# Mutations in a nanobody designed against an S4 domain

The starting design was a 126-residue nanobody directed at an RNA-binding S4 domain-containing protein from an Acholeplasmataceae bacterium.

Target sequence: MKTTINIDTAYIKLGQFLKYARITDDGAAAKRFLAENPVLVDGVPESRRGRKLYPGMEITVADGVYVIGKS

Starting nanobody: QVQLVESGGGLVQAGGSLRLSCAASGNIYDGDLVGWYRQTPGSQRELVATIIAVYLDSAGNTNYVDSVKGRFTISGDNAKNTVYLQMSSLKPEDTAVYYCNLDRVDADTDISTDYWGQGTQVTVSS

The predicted pose of the binder on its target:
């Protein structure tokens, strides 16, 4: 099951995405989360909060799959 | 500092094919996000396709906008520091200047840096 997260900007950074999707509470929590939990961006392991995510990309985190959408 | 040079553009009839190349002057590191964008006069650059650089290519590391899915393929050759865009079944609406972008994120600081090429013109005649 995939959840679409719509953005109205050109991209959203991974750390911002985790907060926006309510996976983490803030940026410091996002950094800890990424250090402790596997996250895939388009199937590639990613641990950097600053990774830009563009519409169409898939994020696999915890037990969920998310797709970045465009509003 | 990375410099990107696009090549492979030109004039082609509708239904034809072109292969664009993006050669990087420096190394492409694992995890770099390389993308192709296109722009027509009077519009903003639009994303076309991205690939996350890895030692081994996989279908899971690429992303395409809907208008090019099934027609365009992005691929990389990290040994040559080059990313390609294979364009097939070209349509007049694909006419644009195509730009290569490399987005690198510093693992320690989380700062991203974008490098852009100068662009290569693709013209598809009807």
């Amino acid at each position: 099951m995939k959840t679409t997260i719509n953005i109205d900007t050109a991209y959203i950074k991974l750390g911002q995405f985790l907060k926006y999707a309510r996976i983490t509470d803030d940026g410091a929590a996002a950094k800890r989360f990424l250090a402790e939990n596997p996250v895939l961006v388009d199937g590639v392991p990613e641990s950097r909060r600053g990774r830009k995510l563009y519409p169409g990309m898939e994020i696999t985190v915890a037990d969920g799959v998310y797709v970045i959408g465009k509003s | 500092q990375v410099q990107l040079v696009e090549s492979g553009g030109g004039l082609v009839q509708a239904g034809g094919s072109l292969r664009l190349s993006c050669a990087a002057s420096g190394n492409i590191y694992d995890g770099d996000l390389v993308g192709w964008y296109r722009q027509t006069p009077g519009s903003q650059r639009e994303l076309v396709a991205t690939i996350i650089a890895v030692y081994l290519d996989s279908a899971g590391n690429t992303n395409y906008v809907d208008s090019v899915k099934g027609r365009f393929t992005i691929s990389g050759d990290n040994a040559k520091n080059t990313v390609y865009l294979q364009m097939s079944s070209l349509k007049p609406e694909d006419t644009a200047v195509y730009y290569c972008n490399l987005d690198r994120v510093d693992a320690d600081t989380d700062i991203s840096t974008d490098y852009w090429g100068q662009g290569t013109q693709v013209t598809v005649s009807s």

All structures and binding outcomes described here were computed, not measured. Residues are numbered sequentially along each chain, without an antibody numbering scheme.

The nanobody's CDR3 lay along a basic target loop, where Asp110, Asp103 and Asp114 formed salt bridges with target Arg49, Arg51 and Lys52, respectively. In CDR1, the Gly31 backbone hydrogen-bonded to target Arg48 and Arg51. Binder Leu33 and framework Leu47 rested on target Tyr54, while Ile52 in CDR2 covered target Val41 and Val44. Each variant was made from, and compared with, the best design up to that point, termed the baseline.

## Val105His

Predicted affinity fell with Val105His. In CDR3, the valine had nestled against target Arg48, Gly50 and Arg51, with a backbone hydrogen bond to Arg48. The variant could not be placed reliably, suggesting that a larger, polar ring fitted this loop poorly.

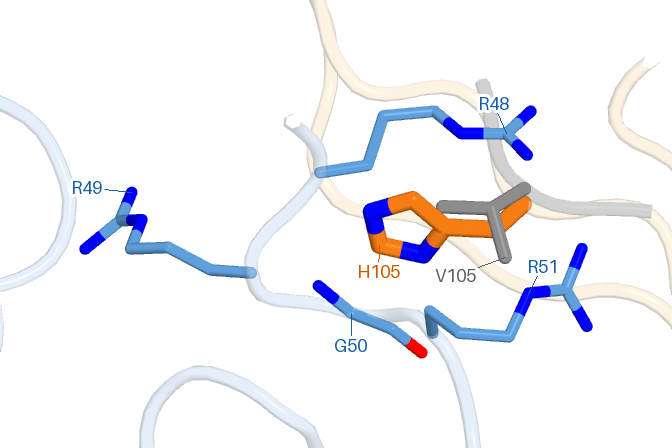
Val105His (old side chain gray, new orange) is overlaid on the baseline pose beside target Arg48, Gly50 and Arg51 (blue). Here and below, any dashes link polar atoms that lie close in one sampled model; some don't hold up in repeat predictions, and the text doesn't count them.

## Leu33Tyr

Leu33Tyr was predicted to be deleterious. The leucine had made hydrophobic contact with target Tyr54 and Met57. Tyrosine yielded no dependable binding mode, possibly because its ring needed more room.

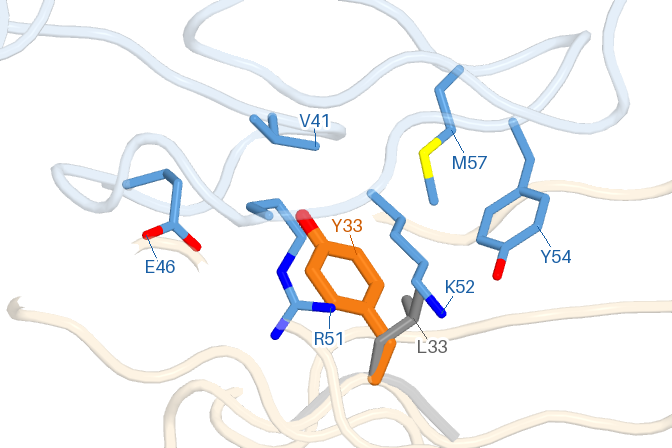
Leu33Tyr is overlaid on the baseline pose near target Arg51, Tyr54 and Met57.

## Gly31Phe and Ile52Leu

Together, Gly31Phe and Ile52Leu reduced predicted binding. They altered the CDR1 residue bonded to target Arg48 and Arg51 and the CDR2 residue covering target Val41 and Val44. The resulting pose was uncertain, and neither mutation could be singled out.

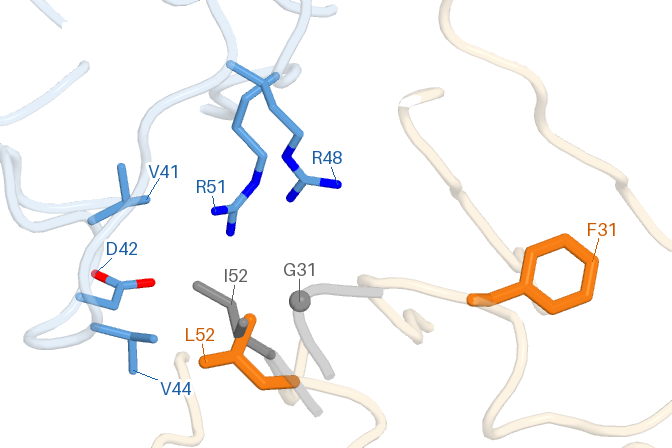
Gly31Phe and Ile52Leu are shown with target Val41, Val44, Arg48 and Arg51.

## Thr50Ile and Ser112His

The combination of Thr50Ile and Ser112His was expected to reduce affinity. Thr50 in CDR2 had only grazed target Met57, and Ser112 in CDR3 had brushed target Lys13, Gly50 and Lys52. Both replacements added bulk, but with no reliable pose the cause remained unresolved.

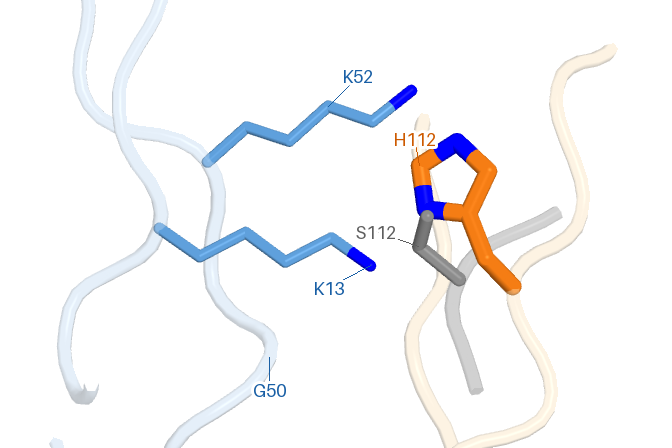
Ser112His is overlaid on the baseline pose near target Lys13, Gly50 and Lys52.

## Gly31Ser and Leu33Thr

Predicted affinity rose sharply with Gly31Ser and Leu33Thr, and this variant became the baseline. Ser31 kept the backbone hydrogen bond to target Arg51 but not that to Arg48. Thr33 stayed against target Tyr54, gave up Met57 and hydrogen-bonded to Arg51.

Contacts also shifted elsewhere. Binder Tyr55 replaced Val54 against target Val44 and bonded to the Asp42 backbone, while framework Asn63 exchanged its contacts with target Pro55 and Met57 for a hydrogen bond to Asp42. This rearrangement may have contributed, although the effects of the two mutations could not be separated.

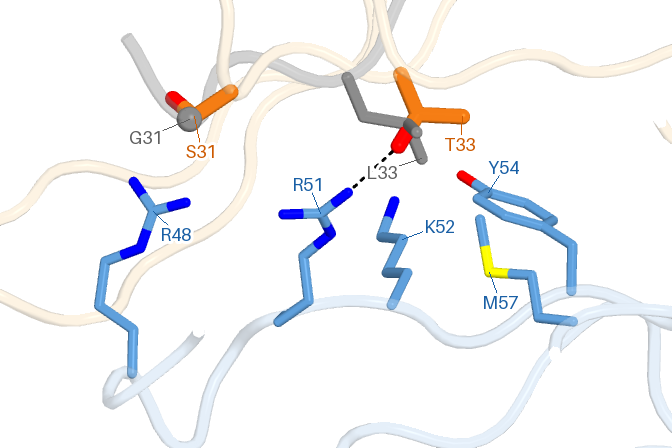
Gly31Ser and Leu33Thr are shown with target Arg48, Arg51, Tyr54 and Met57.

## Ile52Leu

On its own, Ile52Leu lowered predicted affinity. Isoleucine had reached target Val41, Val44 and Met57, whereas leucine kept only Val44 and, along with binder Tyr55, leaned on target Asp42. The altered branching apparently traded hydrophobic partners for a less suitable charged one.

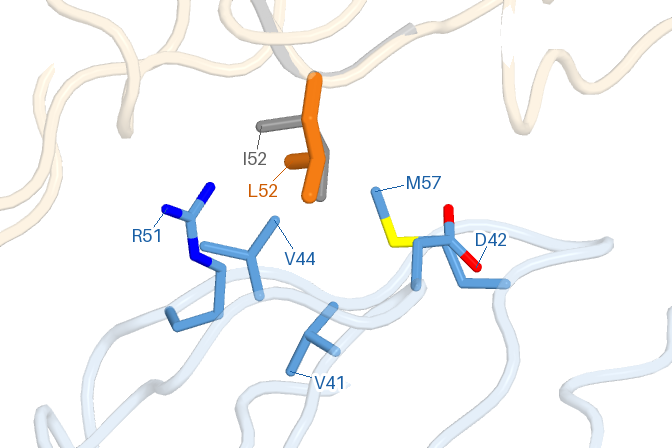
Ile52Leu is shown with target Val41, Asp42, Val44 and Met57.

## Thr33Ile

Thr33Ile was predicted to be beneficial and was carried forward. Isoleucine could not hydrogen-bond to target Arg51 as threonine had, but it lay against Arg51, Tyr54 and Met57, and binder Asp103 regained a salt bridge with Arg51. Nonpolar packing seemed to be worth more here than the hydroxyl.

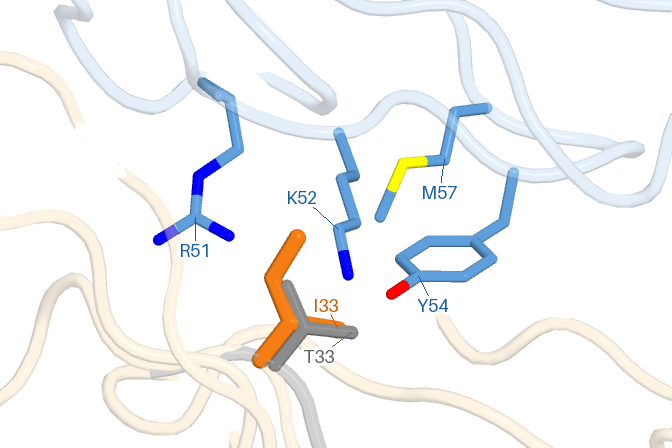
Thr33Ile is shown with target Arg51, Tyr54 and Met57.

## Tyr55Phe

Predicted binding was reduced by Tyr55Phe in CDR2. The tyrosine had hydrogen-bonded to the target Asp42 backbone and rested on Val44, while phenylalanine made no persistent contact. The hydroxyl probably held the ring in place.

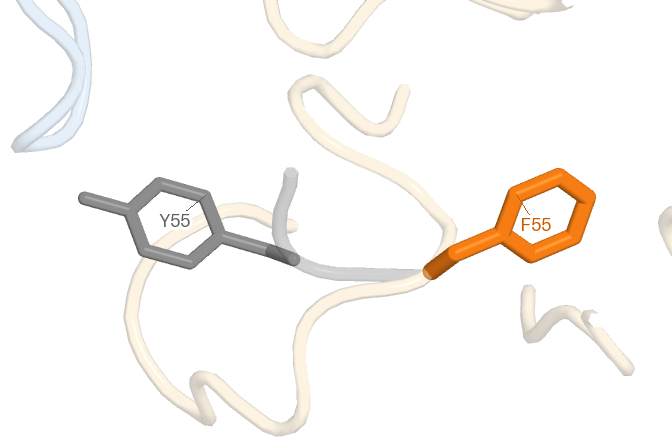
Tyr55Phe is shown with the baseline binder overlaid on the new pose and no target residue close enough to draw.

## Asp32Phe

Asp32Phe in CDR1 caused a steep fall in predicted affinity, leaving no credible pose. The aspartate had only skimmed target Arg51, so its contacts did not explain the size of the effect. It may have supported the loop's shape or complemented the nearby positive charge.

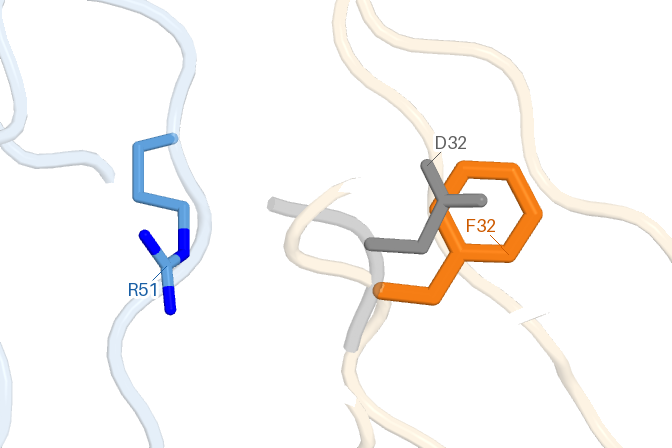
Asp32Phe is shown beside target Arg51.

## Asp103Ser and Asp110Glu

Paired in CDR3, Asp103Ser and Asp110Glu were predicted to be deleterious. Ser103 retained a hydrogen bond to target Tyr54 and bonded to Arg51 through a backbone contact, but lost the Arg51 salt bridge and the packing against Lys52. Glu110 gained a salt bridge and a backbone hydrogen bond with target Arg49, and binder Ser112 bonded to the target Gly50 backbone. The losses at position 103 plausibly outweighed these gains, though neither mutation was tested alone.

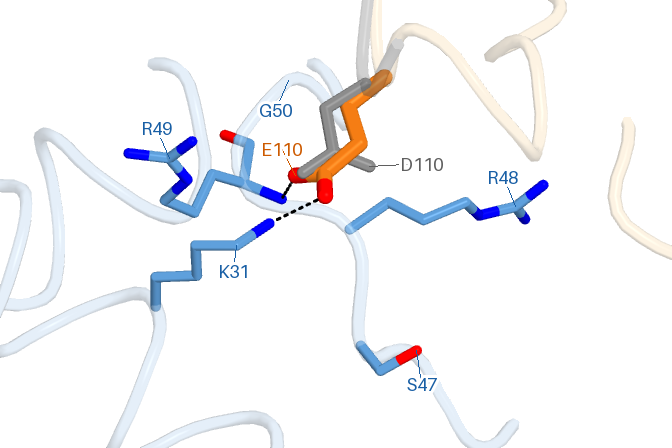
Asp110Glu is shown with target Arg48, Arg49 and Gly50.

## Tyr55Lys

Affinity was expected to drop with Tyr55Lys. Lysine made only glancing contact with target Asp42 and Val44, and binder Val54 moved back against Val44. Despite the nearby acidic residue, a flexible cation appeared unable to replace tyrosine's ring and hydrogen bond.

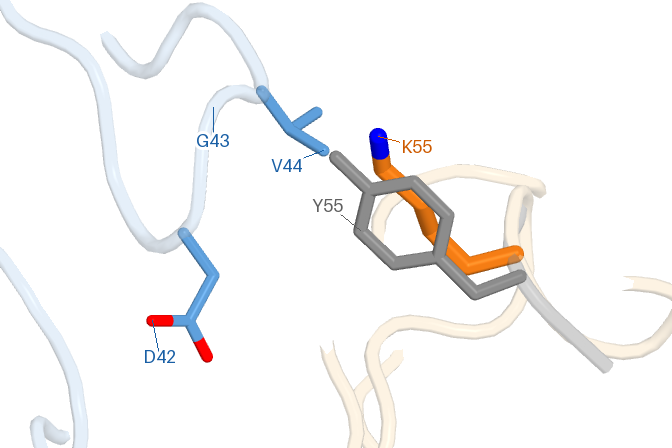
Tyr55Lys is shown with target Asp42, Gly43 and Val44.

## Ile33Trp

Ile33Trp reduced predicted binding. The nanobody adopted a different pose, in which tryptophan met target Gly15, Gln16, Asp26, Gly27 and Arg49 instead of Arg51, Tyr54 and Met57. As with tyrosine at this position, the ring was probably too large for the original site.

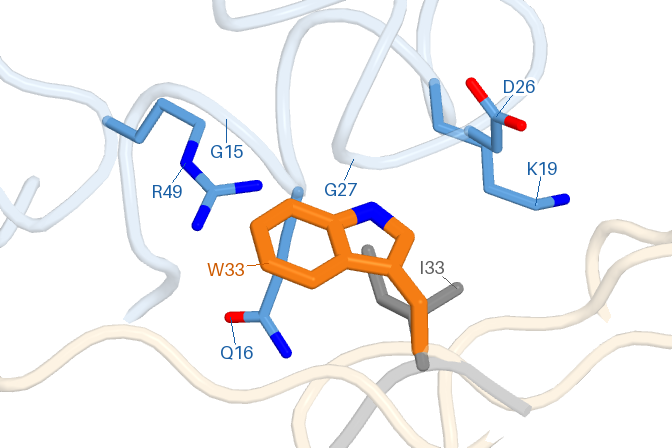
Ile33Trp is shown with the baseline binder overlaid on the new pose, near target Gly15, Gln16, Asp26, Gly27 and Arg49.

## Ile33Val

Predicted binding was improved by Ile33Val, which entered the baseline. Valine touched the same target residues, Arg51, Tyr54 and Met57, so the contacts offered no direct explanation. The smaller side chain may simply have fitted with less strain.

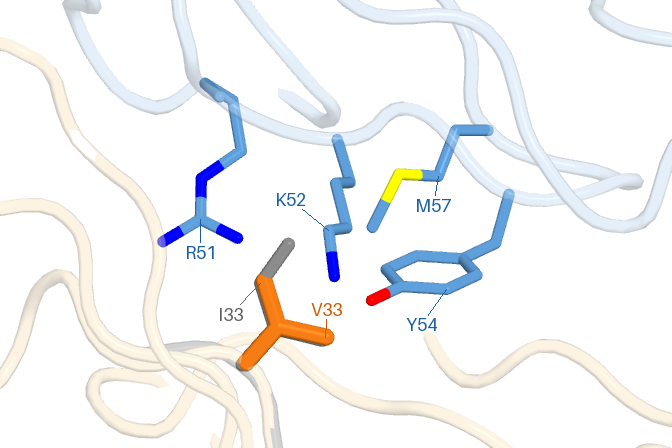
Ile33Val is shown with target Arg51, Tyr54 and Met57.

## Ser31Lys

Ser31Lys was expected to enhance affinity and was retained. The backbone hydrogen bond to target Arg51 persisted, and the lysine also lay along target Val44 and bonded to the Pro45 backbone. Its length and terminal amine likely allowed interactions beyond the reach of serine.

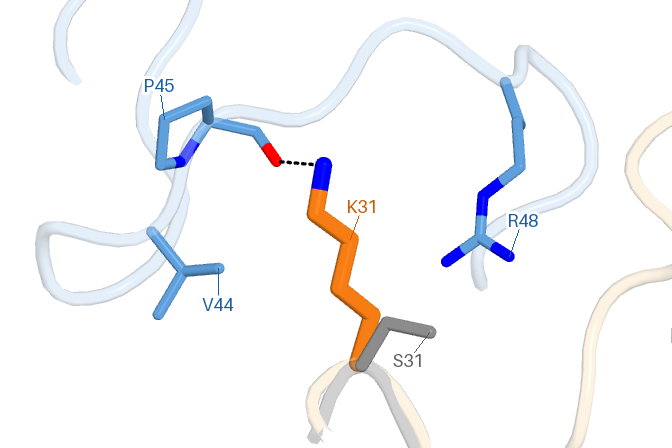
Ser31Lys is shown with target Val44, Pro45 and Arg48.

## Lys31Phe

Lys31Phe was predicted to be strongly deleterious. Phenylalanine kept none of lysine's contacts with target Val44, Pro45 and Arg51, and binder Val33 and Asp103 also lost their hold on Arg51. Binder Asp32 gained a salt bridge with target Arg48, and Ile52 and Asn61 met target Asp42, but these did not compensate. The rigid ring seemed to disrupt the interactions around Arg51.

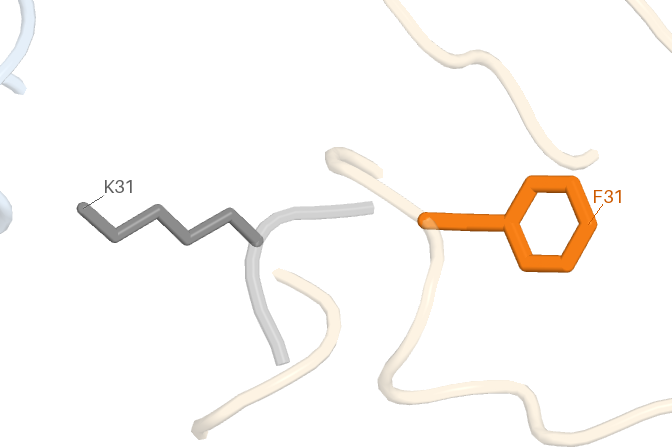
Lys31Phe is shown with the baseline binder overlaid on the new pose and no target residue close enough to draw.

## Asp110Asn

Asp110Asn was predicted to be roughly neutral and was not adopted. The aspartate had rested against target Arg48 and Arg49 without a salt bridge in this baseline. Asparagine kept only Arg48, while binder Ser112 gained a hydrogen bond to target Lys52. The negative charge thus appeared dispensable.

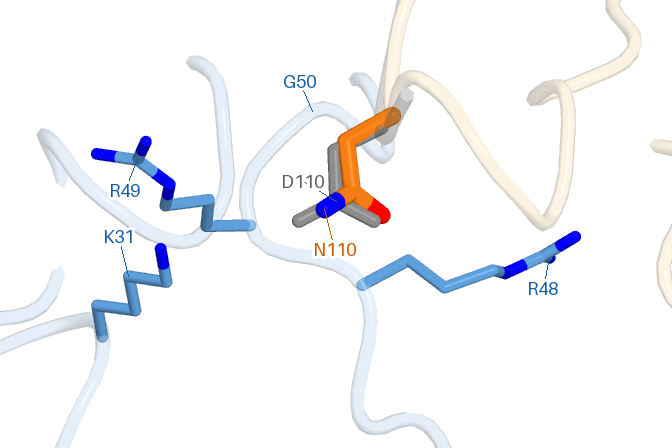
Asp110Asn is shown with target Arg48, Arg49 and Gly50.

## Ser112Arg

Predicted affinity fell markedly with Ser112Arg. The serine had sat against target Lys52, and the variant had no trustworthy pose. A long cation beside that lysine could have caused both crowding and repulsion.

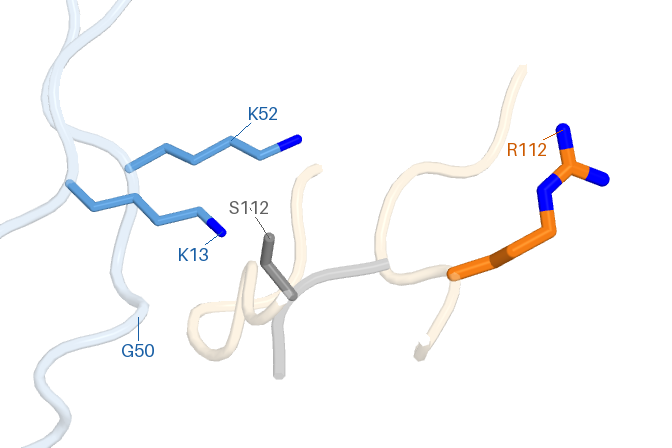
Ser112Arg is overlaid on the baseline pose near target Lys13, Gly50 and Lys52.

## Asp110Gln

With Asp110Gln, predicted binding was essentially unchanged, and the baseline kept its aspartate. Glutamine stayed against target Arg48 and hydrogen-bonded to the Arg49 side chain and backbone. These bonds brought no clear benefit, perhaps because they merely replaced bonds to water.

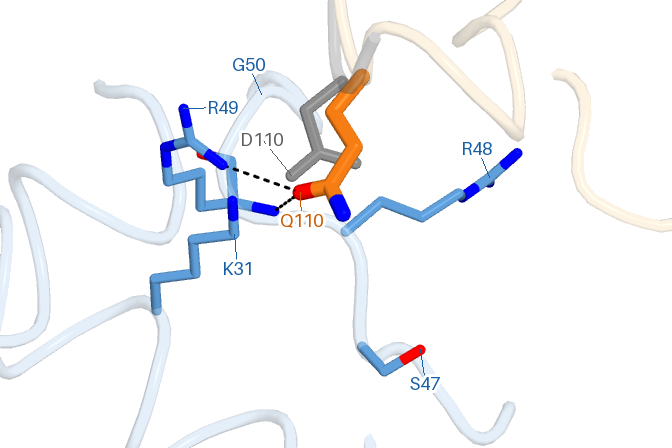
Asp110Gln is shown with target Arg48, Arg49 and Gly50.

## The final design

The best design was the baseline established by Ser31Lys, which differed from the start by Gly31Lys and Leu33Val. Its predicted affinity was much higher, and its interface was modelled with confidence.

Final nanobody: QVQLVESGGGLVQAGGSLRLSCAASGNIYDKDVVGWYRQTPGSQRELVATIIAVYLDSAGNTNYVDSVKGRFTISGDNAKNTVYLQMSSLKPEDTAVYYCNLDRVDADTDISTDYWGQGTQVTVSS

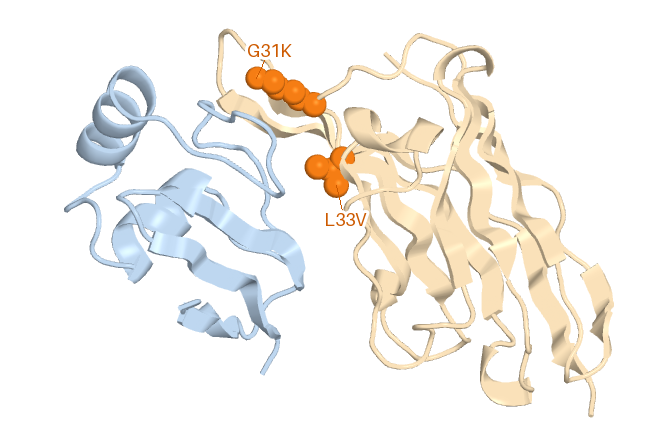
The final complex is shown with the target in pale blue, the binder in pale orange and the mutated side chains as orange spheres.

## What the target favored

The predictions favored a binder that gripped the target's basic Arg48–Lys52 loop while covering the adjacent Val41, Val44, Tyr54 and Met57. In CDR1, this meant a lysine at position 31, reaching the target Pro45 backbone, and a compact hydrophobic residue at 33, with valine the best tested. In CDR2, Ile52 suited the target's valines better than leucine, and Tyr55 supplied both a ring and a hydrogen bond to the target Asp42 backbone.

In CDR3, the preferred arrangement kept Val105 against the loop and a small serine at 112. Asp103 and Asp114 paired with target Arg51 and Lys52, although neither was mutated alone, whereas position 110 tolerated neutral amides. The predictions disfavored aromatic rings at binder positions 31, 32, 33 and 105, arginine at 112, and replacement of Tyr55 by phenylalanine or lysine.